Substitutions in an antibody against a bacterial DUF2442 domain-containing protein

Target sequence: MPKPIAVKPLADFRIWLRYDDGVEGEVDLSDLVGRGVFQAWDDSDVFAAVRLGSHGAVEWGSEIDLCPDALYLRLTGKAPEDLFPTLKSIPADA

Starting antibody Fv, with heavy and light chains each numbered sequentially: VH: QVQLVQSGAEVKKPGASVKVSCKASGYTFTSYYINWVRQAPRQGLEWMGMIFPKNGKTRYAQKFKDRVTMTRDTSTSTVYMELSSLRSEDTAVYYCARRLSFGQGLGGFDYWGQGTLVTVSS VL: DIVMTQTPLSLSVTPGQPASISCRSSESLVDEFIKGDLYWYLHKPGQPPQLLIYLISNRASGVPDRFSGSGSGTDFTLKISRVEAEDVGVYYCMQDYQQPYTFGGGTKVEIK

Predicted complex (target, then binder):
């Protein structure tokens, strides 16, 4: 399973991610805004503090974490059955 | 200790507006959402919307979106809910409630105001 | 809107006996990122509602351990292991999985 190696916050509730298989890009998380614990993202300081956790989760503090496999599927548009090894070599900024 | 104190009961005619205040004390006002929930006579609880006092961001239930306005005054630690174009079915007890903040817990409305009865009658 | 359906509508319980309240959501409250945004409140006569359980199974501060929550997906349960006189009131489940946040219709608990 590809693992995230970098994350950055972007505008409008998006994050940029890079995985160890070379896949990278933006993930739109705006559909989570105002839902459950994600209500915290209306504080821009909270959203901006996204980090990779010690076990590879994409985290905001100790209370919000997103599954990296689910983010990979969202980033690539693939179904779960398609998650097996697909390597991407295309530069994100081409 | 955390306390939310609401303004007193109001009697209004159909078509009027009402503005209910909710004064917070005992915690960092700007760090917690304030939600508004109402209960009509012999009915259950209905969520109306919420405001984040740090930046004034609001989210409203679609049912109320065109008639409700929520504001805050950080200098007095007070939120306000204004409901316009009142109808008889708006007769209810209106509650403000604090949502557990990020870093303080994972959600739920942990402290509630005492409630404000708004009666709409012709 | 997510409809929250509670059963039973009312309970009459002998003091010291258990009680169980069911809450069913019209849609799953779990997805790839959300684990279960389900809460329980008690509304006692003459008081504002009080939080009992957050995120399906976690007791709020000061809530006795005779209260427990469980469930997943669309089916959730609040249990009171031994009902006491102070437990009288109307119990509500609530979801904040999706706006508008919605409450169940309530379950009235009385002592017989």
């Amino acid at each position: 399973m590809p693992k995230p190696i970098a994350v950055k916050p972007l505008a409008d509730f998006r994050i940029w991610l890079r995985y160890d298989d070379g896949v990278e890009g933006e993930v739109d998380l705006s559909d989570l805004v105002g839902r459950g614990v994600f209500q915290a993202w209306d504080d821009s300081d909270v959203f901006a503090a996204v980090r990779l956790g010690s076990h590879g989760a994409v985290e905001w503090g100790s209370e919000i974490d997103l599954c990296p496999d689910a983010l990979y599927l969202r980033l690539t548009g693939k179904a779960p059955e398609d998650l097996f090894p697909t390597l991407k070599s295309i530069p994100a900024d081409a | 200790q955390v306390q939310l104190v609401q303004s007193g009961a109001e009697v209004k005619k159909p078509g009027a507006s009402v503005k209910v205040s909710c004064k917070a004390s005992g915690y960092t006002f700007t760090s917690y959402y304030i939600n508004w929930v109402r209960q009509a006579p012999r009915q259950g609880l209905e969520w109306m919307g919420m405001i984040f006092p740090k930046n004034g961001k609001t989210r409203y239930a679609q049912k109320f979106k065109d008639r409700v306005t929520m504001t805050r005054d950080t200098s007095t630690s007070t939120v306000y809910m204004e409901l316009s174009s009142l109808r008889s079915e708006d007769t209810a007890v209106y509650y403000c409630a604090r949502r557990l903040s990020f870093g303080q817990g994972l959600g739920g409305f942990d402290y509630w105001g005492q409630g404000t009865l708004v009666t709409v009658s012709s | 809107d997510i409809v929250m359906t509670q059963t039973p509508l009312s309970l009459s319980v002998t003091p010291g006996q258990p009680a169980s309240i069911s809450c069913r959501s019209s849609e799953s409250l779990v997805d790839e990122f959300i684990k279960g945004d389900l809460y329980w409140y008690l509304h006692k006569p003459g008081q504002p509602p009080q939080l009992l359980i957050y995120l399906i199974s976690n007791r709020a501060s000061g809530v006795p351990d005779r209260f427990s929550g469980s469930g997943s997906g669309t089916d959730f349960t609040l249990k009171i292991s031994r009902v006491e006189a102070e437990d009288v009131g109307v119990y509500y489940c609530m979801q904040d999985y999706q706006q508008p946040y919605t409450f169940g219709g309530g379950t009235k608990v009385e002592i017989k």

All structures were computed, and every verdict on binding was a prediction from a modeled interface, not a measurement.

Mutant 1. Glutamine in place of light Asp31 and tyrosine in place of light Phe33 gave a far poorer predicted binder than the start. The aspartate had formed a salt bridge with target Arg35, and the phenylalanine had nestled against target Leu32, Phe38 and Leu66. A hydroxyl may suit that oily patch badly, but the mutant could not be placed reliably.

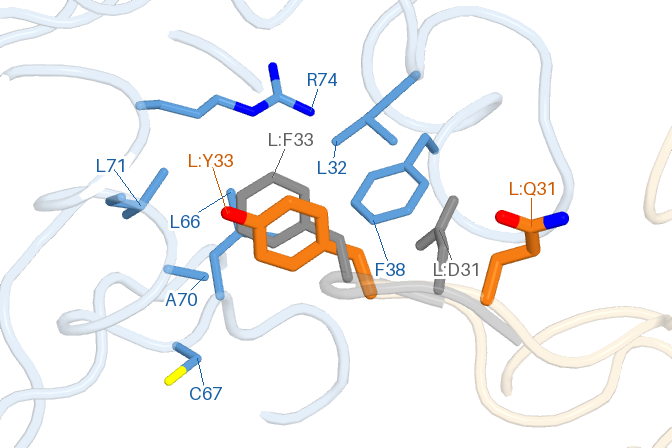
Tyrosine at light 33 and glutamine at light 31 with target Leu32, Phe38 and Arg74, showing old side chains in gray, new in orange and target residues in blue. Dashes in these pictures mark polar contacts in a single prediction; some don't hold up in repeat predictions, and the text doesn't count them.

Mutant 2. With aspartate in place of heavy Gln104 and phenylalanine in place of light Tyr97, the antibody was a poorer predicted binder. Light 97 kept its backbone hydrogen bond to target Arg35 but lost its side-chain contacts, and light Asp96 lost its bond to target Gln39. Heavy 104 only grazed target Glu63 either way.

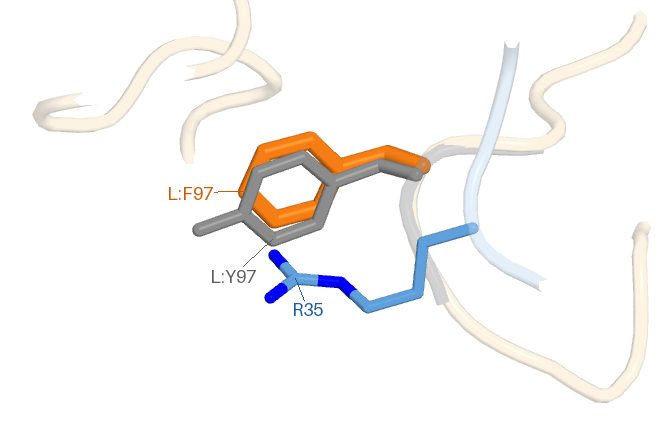
Phenylalanine in place of light Tyr97, with target Arg35.

Mutant 3. Tyrosine in place of heavy Lys57 and arginine in place of heavy Gly103 produced a much poorer predicted binder. The lysine had rested on target Asp42, while the glycine backbone had hydrogen-bonded to target Glu63. Arginine may have crowded its loop, though no dependable structure emerged.

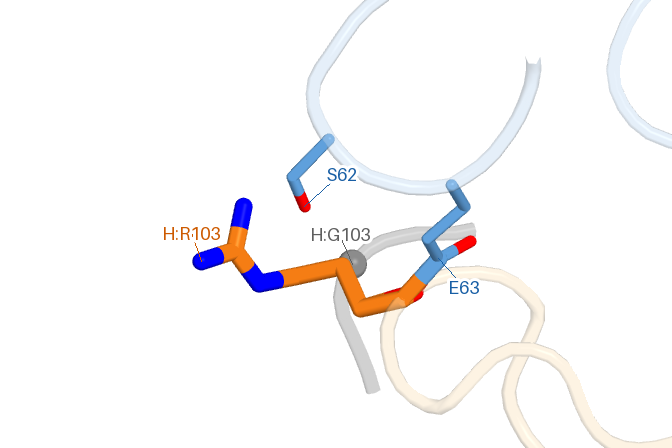
Arginine at heavy 103, with target Ser62 and Glu63.

Mutant 4. Asparagine in place of heavy Lys54 and tyrosine in place of light Asp31 made a far poorer predicted binder, with no reliable placement. Both removed charges that had formed salt bridges, the lysine with target Asp43 and Asp45, the aspartate with target Arg35.

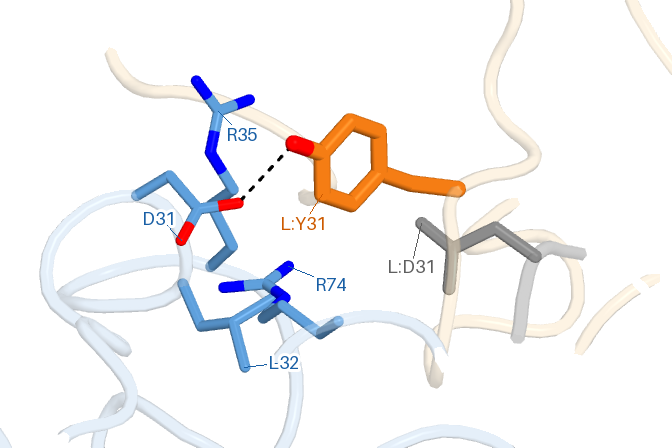
Tyrosine at light 31, with target Arg35 and Arg74.

Mutant 5. Alanine in place of heavy Arg99 and asparagine in place of light Tyr101 yielded a poorer predicted binder, leaving the start as the best design so far. Both original residues had hydrogen-bonded to target Gln39 and nearby backbone. Shorter side chains probably could not reach, although the modeled arrangement was uncertain.

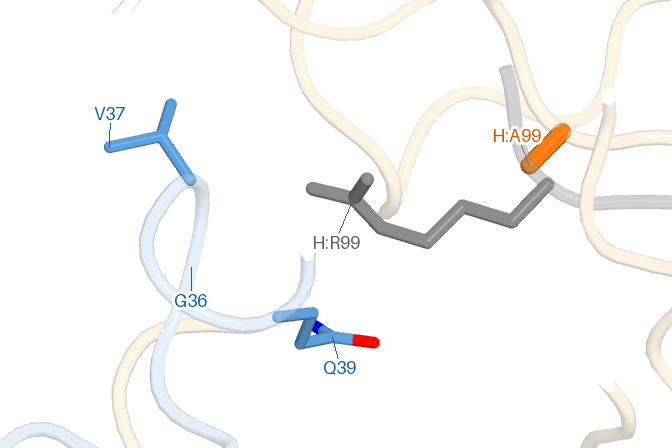
Alanine at heavy 99, with target Gly36 and Gln39.

Mutant 6. Glutamine in place of heavy Tyr33, with leucine in place of both heavy Phe52 and heavy Gly107, gave a better predicted binder that became the best design so far. Heavy 33 lost its hydrogen bond to target Asp42, heavy 52 still lay against target Asp42 and Asp43, and heavy 107 made no lasting contact. Light Asp37 gained a bond to the target Gly36 backbone as heavy Arg99 lost one. These contacts did not explain the gain.

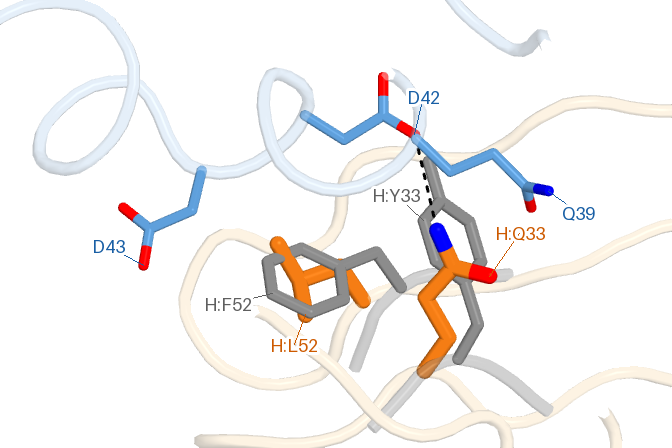
Glutamine at heavy 33 and leucine at heavy 52, with target Gln39, Asp42 and Asp43.

Mutant 7. Lysine in place of heavy Gly105, leucine in place of light Asp96 and glutamine in place of light Tyr101 made a far poorer predicted binder than mutant 6. No trustworthy complex emerged. Both light residues had hydrogen-bonded to target Gln39, which a leucine side chain cannot do.

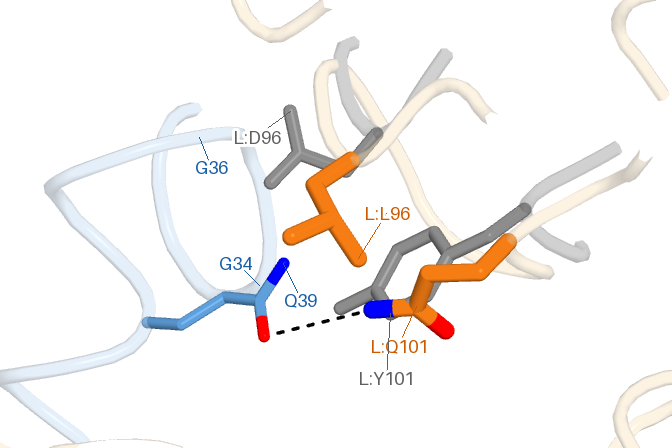
Leucine at light 96 and glutamine at light 101, with target Gly34, Gly36 and Gln39.

Mutant 8. With tryptophan in place of light Phe33 and glutamine in place of light Tyr101, the design was a much poorer predicted binder. The larger ring lost contact with target Leu71 and Arg74. Glutamine, though polar, reproduced neither of tyrosine's hydrogen bonds to target Gly34 and Gln39.

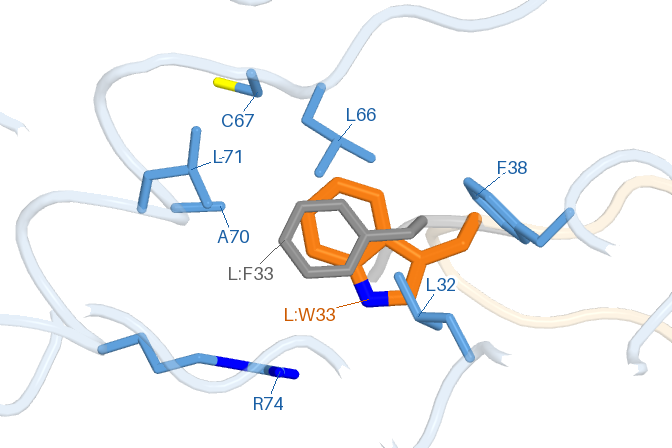
Tryptophan at light 33, with target Phe38, Leu71 and Arg74.

Mutant 9. Serine in place of heavy Leu52 and tryptophan in place of heavy Phe102 resulted in a poorer predicted binder. The small serine lost contact with target Asp42 and Asp43, while the ring at heavy 102 shifted from target Glu63 to Val46, Trp60 and Gly61. Either change could have been responsible.

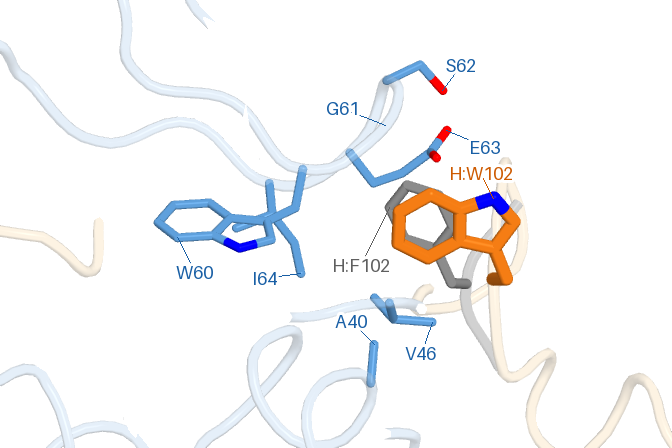
Tryptophan at heavy 102, with target Val46, Trp60 and Gly61.

Mutant 10. Leucine in place of heavy Arg59 and asparagine in place of light Asp37 gave a far poorer predicted binder whose position was unresolved. The arginine had paired with target Asp42, a salt bridge impossible for leucine, and the aspartate had bonded to the target Gly36 backbone.

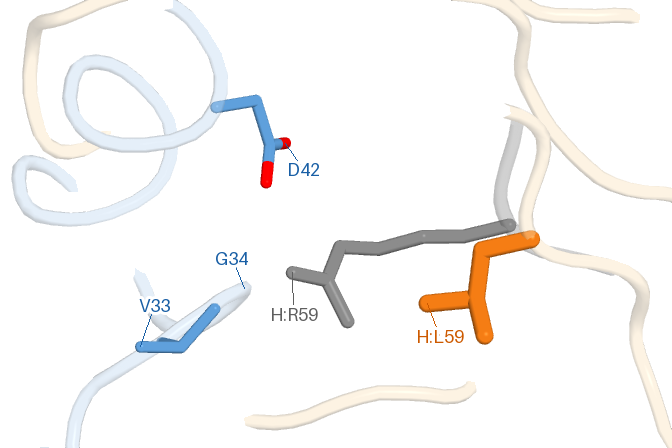
Leucine at heavy 59, overlaid on the earlier design's pose, with target Gly34 and Asp42.

Mutant 11. Histidine in place of heavy Asn55 and asparagine in place of light Tyr101 made a poorer predicted binder. Histidine traded a hydrogen bond to the target Asp42 backbone for contact with Asp43, and light 101 lost its hold on the target. A new bond from heavy Gln33 to target Gln39 apparently did not compensate.

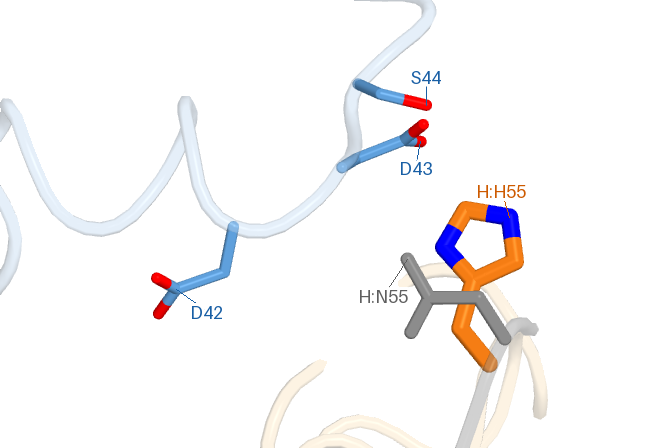
Histidine at heavy 55, with target Asp42 and Asp43.

Mutant 12. Tyrosine in place of heavy Gln33, arginine in place of heavy Lys54 and tryptophan in place of light Phe33 produced a poorer predicted binder. Tyrosine regained its bond to target Asp42, and the other two kept their predecessors' partners. However, light Glu32 lost its salt bridge to target Arg74, perhaps disturbed by the bulkier neighboring ring.

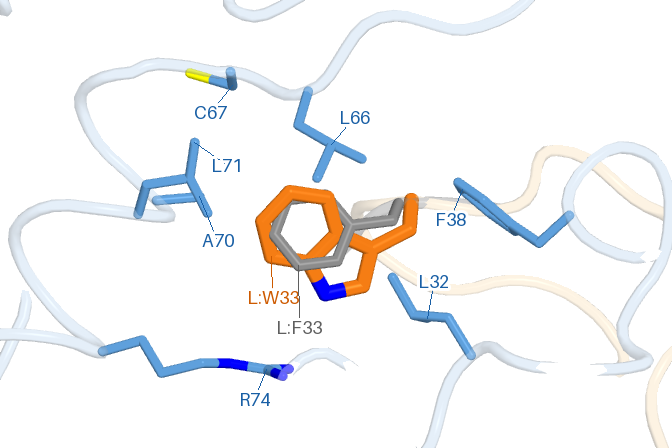
Tryptophan at light 33, with target Leu32, Phe38 and Arg74.

Mutant 13. Tyrosine in place of heavy Leu52 and lysine in place of light Tyr97 left predicted binding about unchanged, and neither was kept. The new tyrosine added a hydrogen bond to target Asp43, whereas light 97 now only brushed target Arg35. Gain and loss may have canceled.

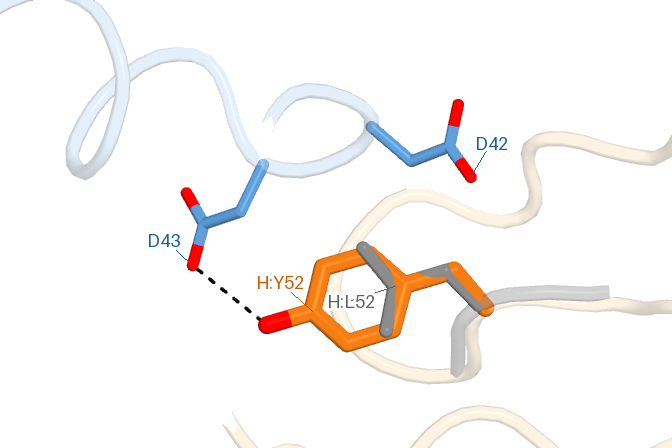
Tyrosine at heavy 52, with target Asp42 and Asp43.

Mutant 14. With glutamate in place of heavy Phe102 and leucine in place of light Asp96, the antibody was a far poorer predicted binder and lacked a credible placement. The ring had lain against target Glu63, which might repel glutamate, and leucine removed a hydrogen-bond partner for target Gln39.

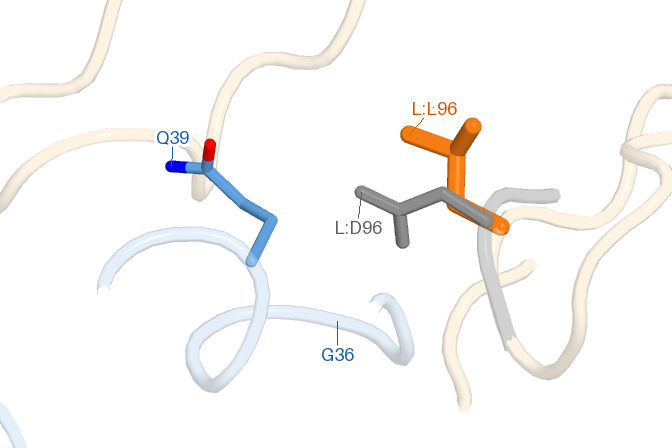
Leucine at light 96, with target Gly36 and Gln39.

Mutant 15. Glutamate in place of heavy Lys57 and serine in place of heavy Phe102 yielded a much poorer predicted binder. Reversing a charge beside target Asp42 plausibly caused repulsion, and serine lacked the ring that had touched target Glu63. The model was too uncertain to confirm either explanation.

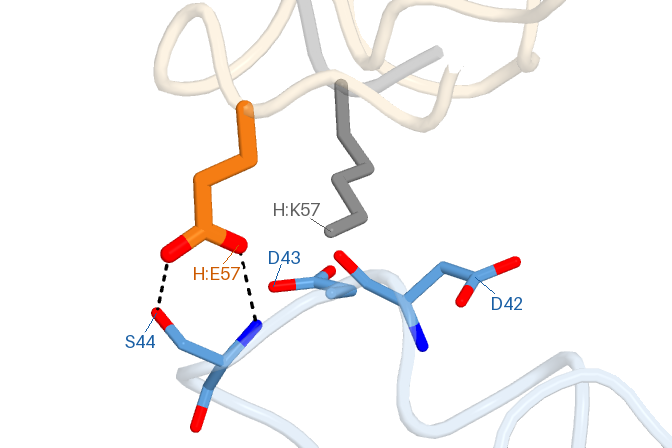
Glutamate at heavy 57, with target Asp42 and Asp43.

Mutant 16. Aspartate in place of both heavy Gln104 and light Gln98 made a better predicted binder, replacing mutant 6 as the best design so far. Heavy Asp104 sat near the like-charged target Glu63, and light Asp98 only skimmed target Arg35. The benefit may have been indirect, since heavy Arg99 regained its bond to target Gly36 and its packing against Gln39.

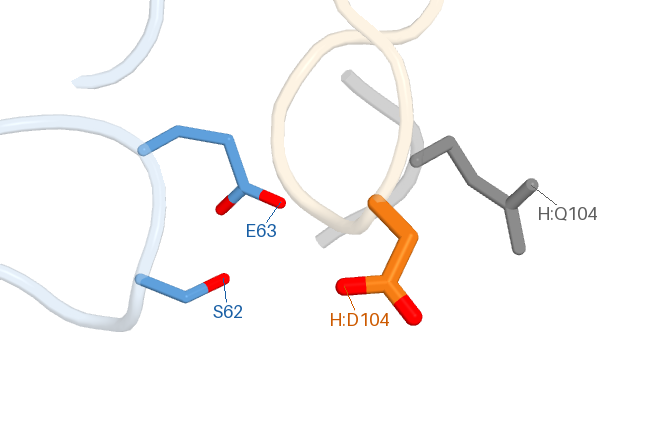
Aspartate at heavy 104, with target Ser62 and Glu63.

Mutant 17. Arginine in place of heavy Leu52 and lysine in place of heavy Leu106 gave a predicted binder comparable to mutant 16, which was retained. Arginine hydrogen-bonded to the target Gln39 backbone, while lysine found no stable partner. Light Asp31 lost its salt bridge to target Arg35, possibly offsetting the new bond.

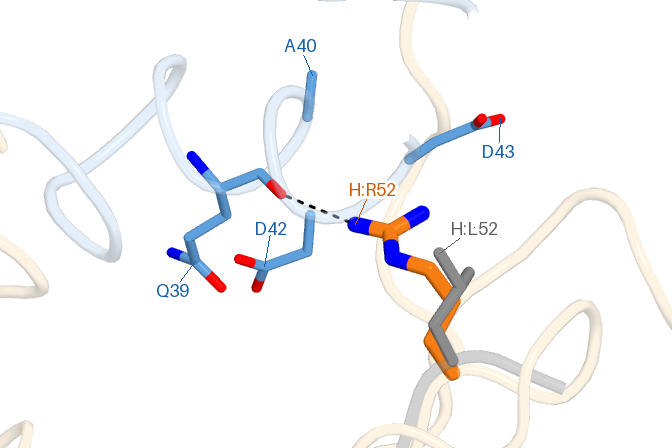
Arginine at heavy 52, with target Gln39 and Asp42.

Mutant 18. Serine in place of light Asp37 and phenylalanine in place of light Tyr97 produced a better predicted binder, and both were kept. Serine gave up contact with target Gly36. Phenylalanine lost the hydroxyl's bond to target Arg35 but kept the backbone bond and, unlike in mutant 2, the packing. The contacts left this improvement unexplained.

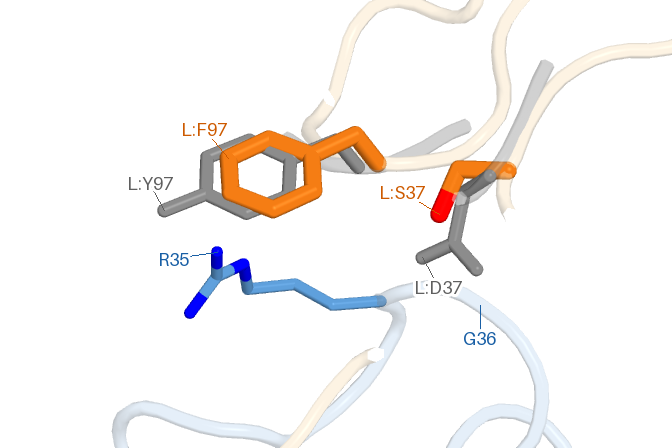
Phenylalanine at light 97 and serine at light 37, with target Arg35 and Gly36.

Mutant 18, which also carried the substitutions of mutants 6 and 16, was the best overall. It was a far better predicted binder than the start, with a confidently modeled interface.

Final sequence: VH: QVQLVQSGAEVKKPGASVKVSCKASGYTFTSYQINWVRQAPRQGLEWMGMILPKNGKTRYAQKFKDRVTMTRDTSTSTVYMELSSLRSEDTAVYYCARRLSFGDGLLGFDYWGQGTLVTVSS VL: DIVMTQTPLSLSVTPGQPASISCRSSESLVDEFIKGSLYWYLHKPGQPPQLLIYLISNRASGVPDRFSGSGSGTDFTLKISRVEAEDVGVYYCMQDFDQPYTFGGGTKVEIK

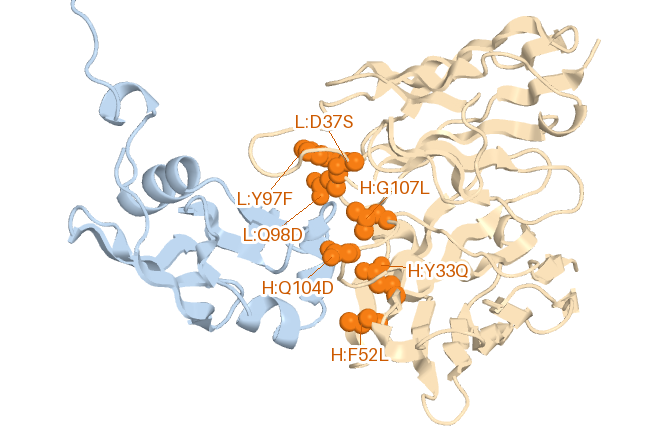
The final complex, with the target pale blue, the antibody pale orange and substituted side chains as orange spheres.

Because substitutions always came in groups, preferences at single positions remained inferences. On the light chain, the predictions favored phenylalanine at 33 against the hydrophobic patch of target Leu32, Phe38, Leu66 and Ala70. They also favored an acid at light 31 facing target Arg35, and light Asp96 and Tyr101 hydrogen-bonding to target Gln39 and nearby backbone. On the heavy chain, they favored positive side chains at 54, 57 and 59 facing the acidic stretch of target Asp42, Asp43 and Asp45. Heavy Arg99 supplied a long reach to target Gly36 and Gln39, and heavy Phe102 a ring against target Val46, Trp60 and Ile64.

The predictions disfavored mutants that enlarged light Phe33, shortened light Tyr101, replaced heavy Phe102 or removed those charged side chains. Heavy 52 and light 97 tolerated more variety. The gains came with that core preserved and its surroundings altered, and context mattered: heavy Asp104 and light Phe97 together made the starting antibody a poorer predicted binder, yet both belonged to the design the predictions favored most.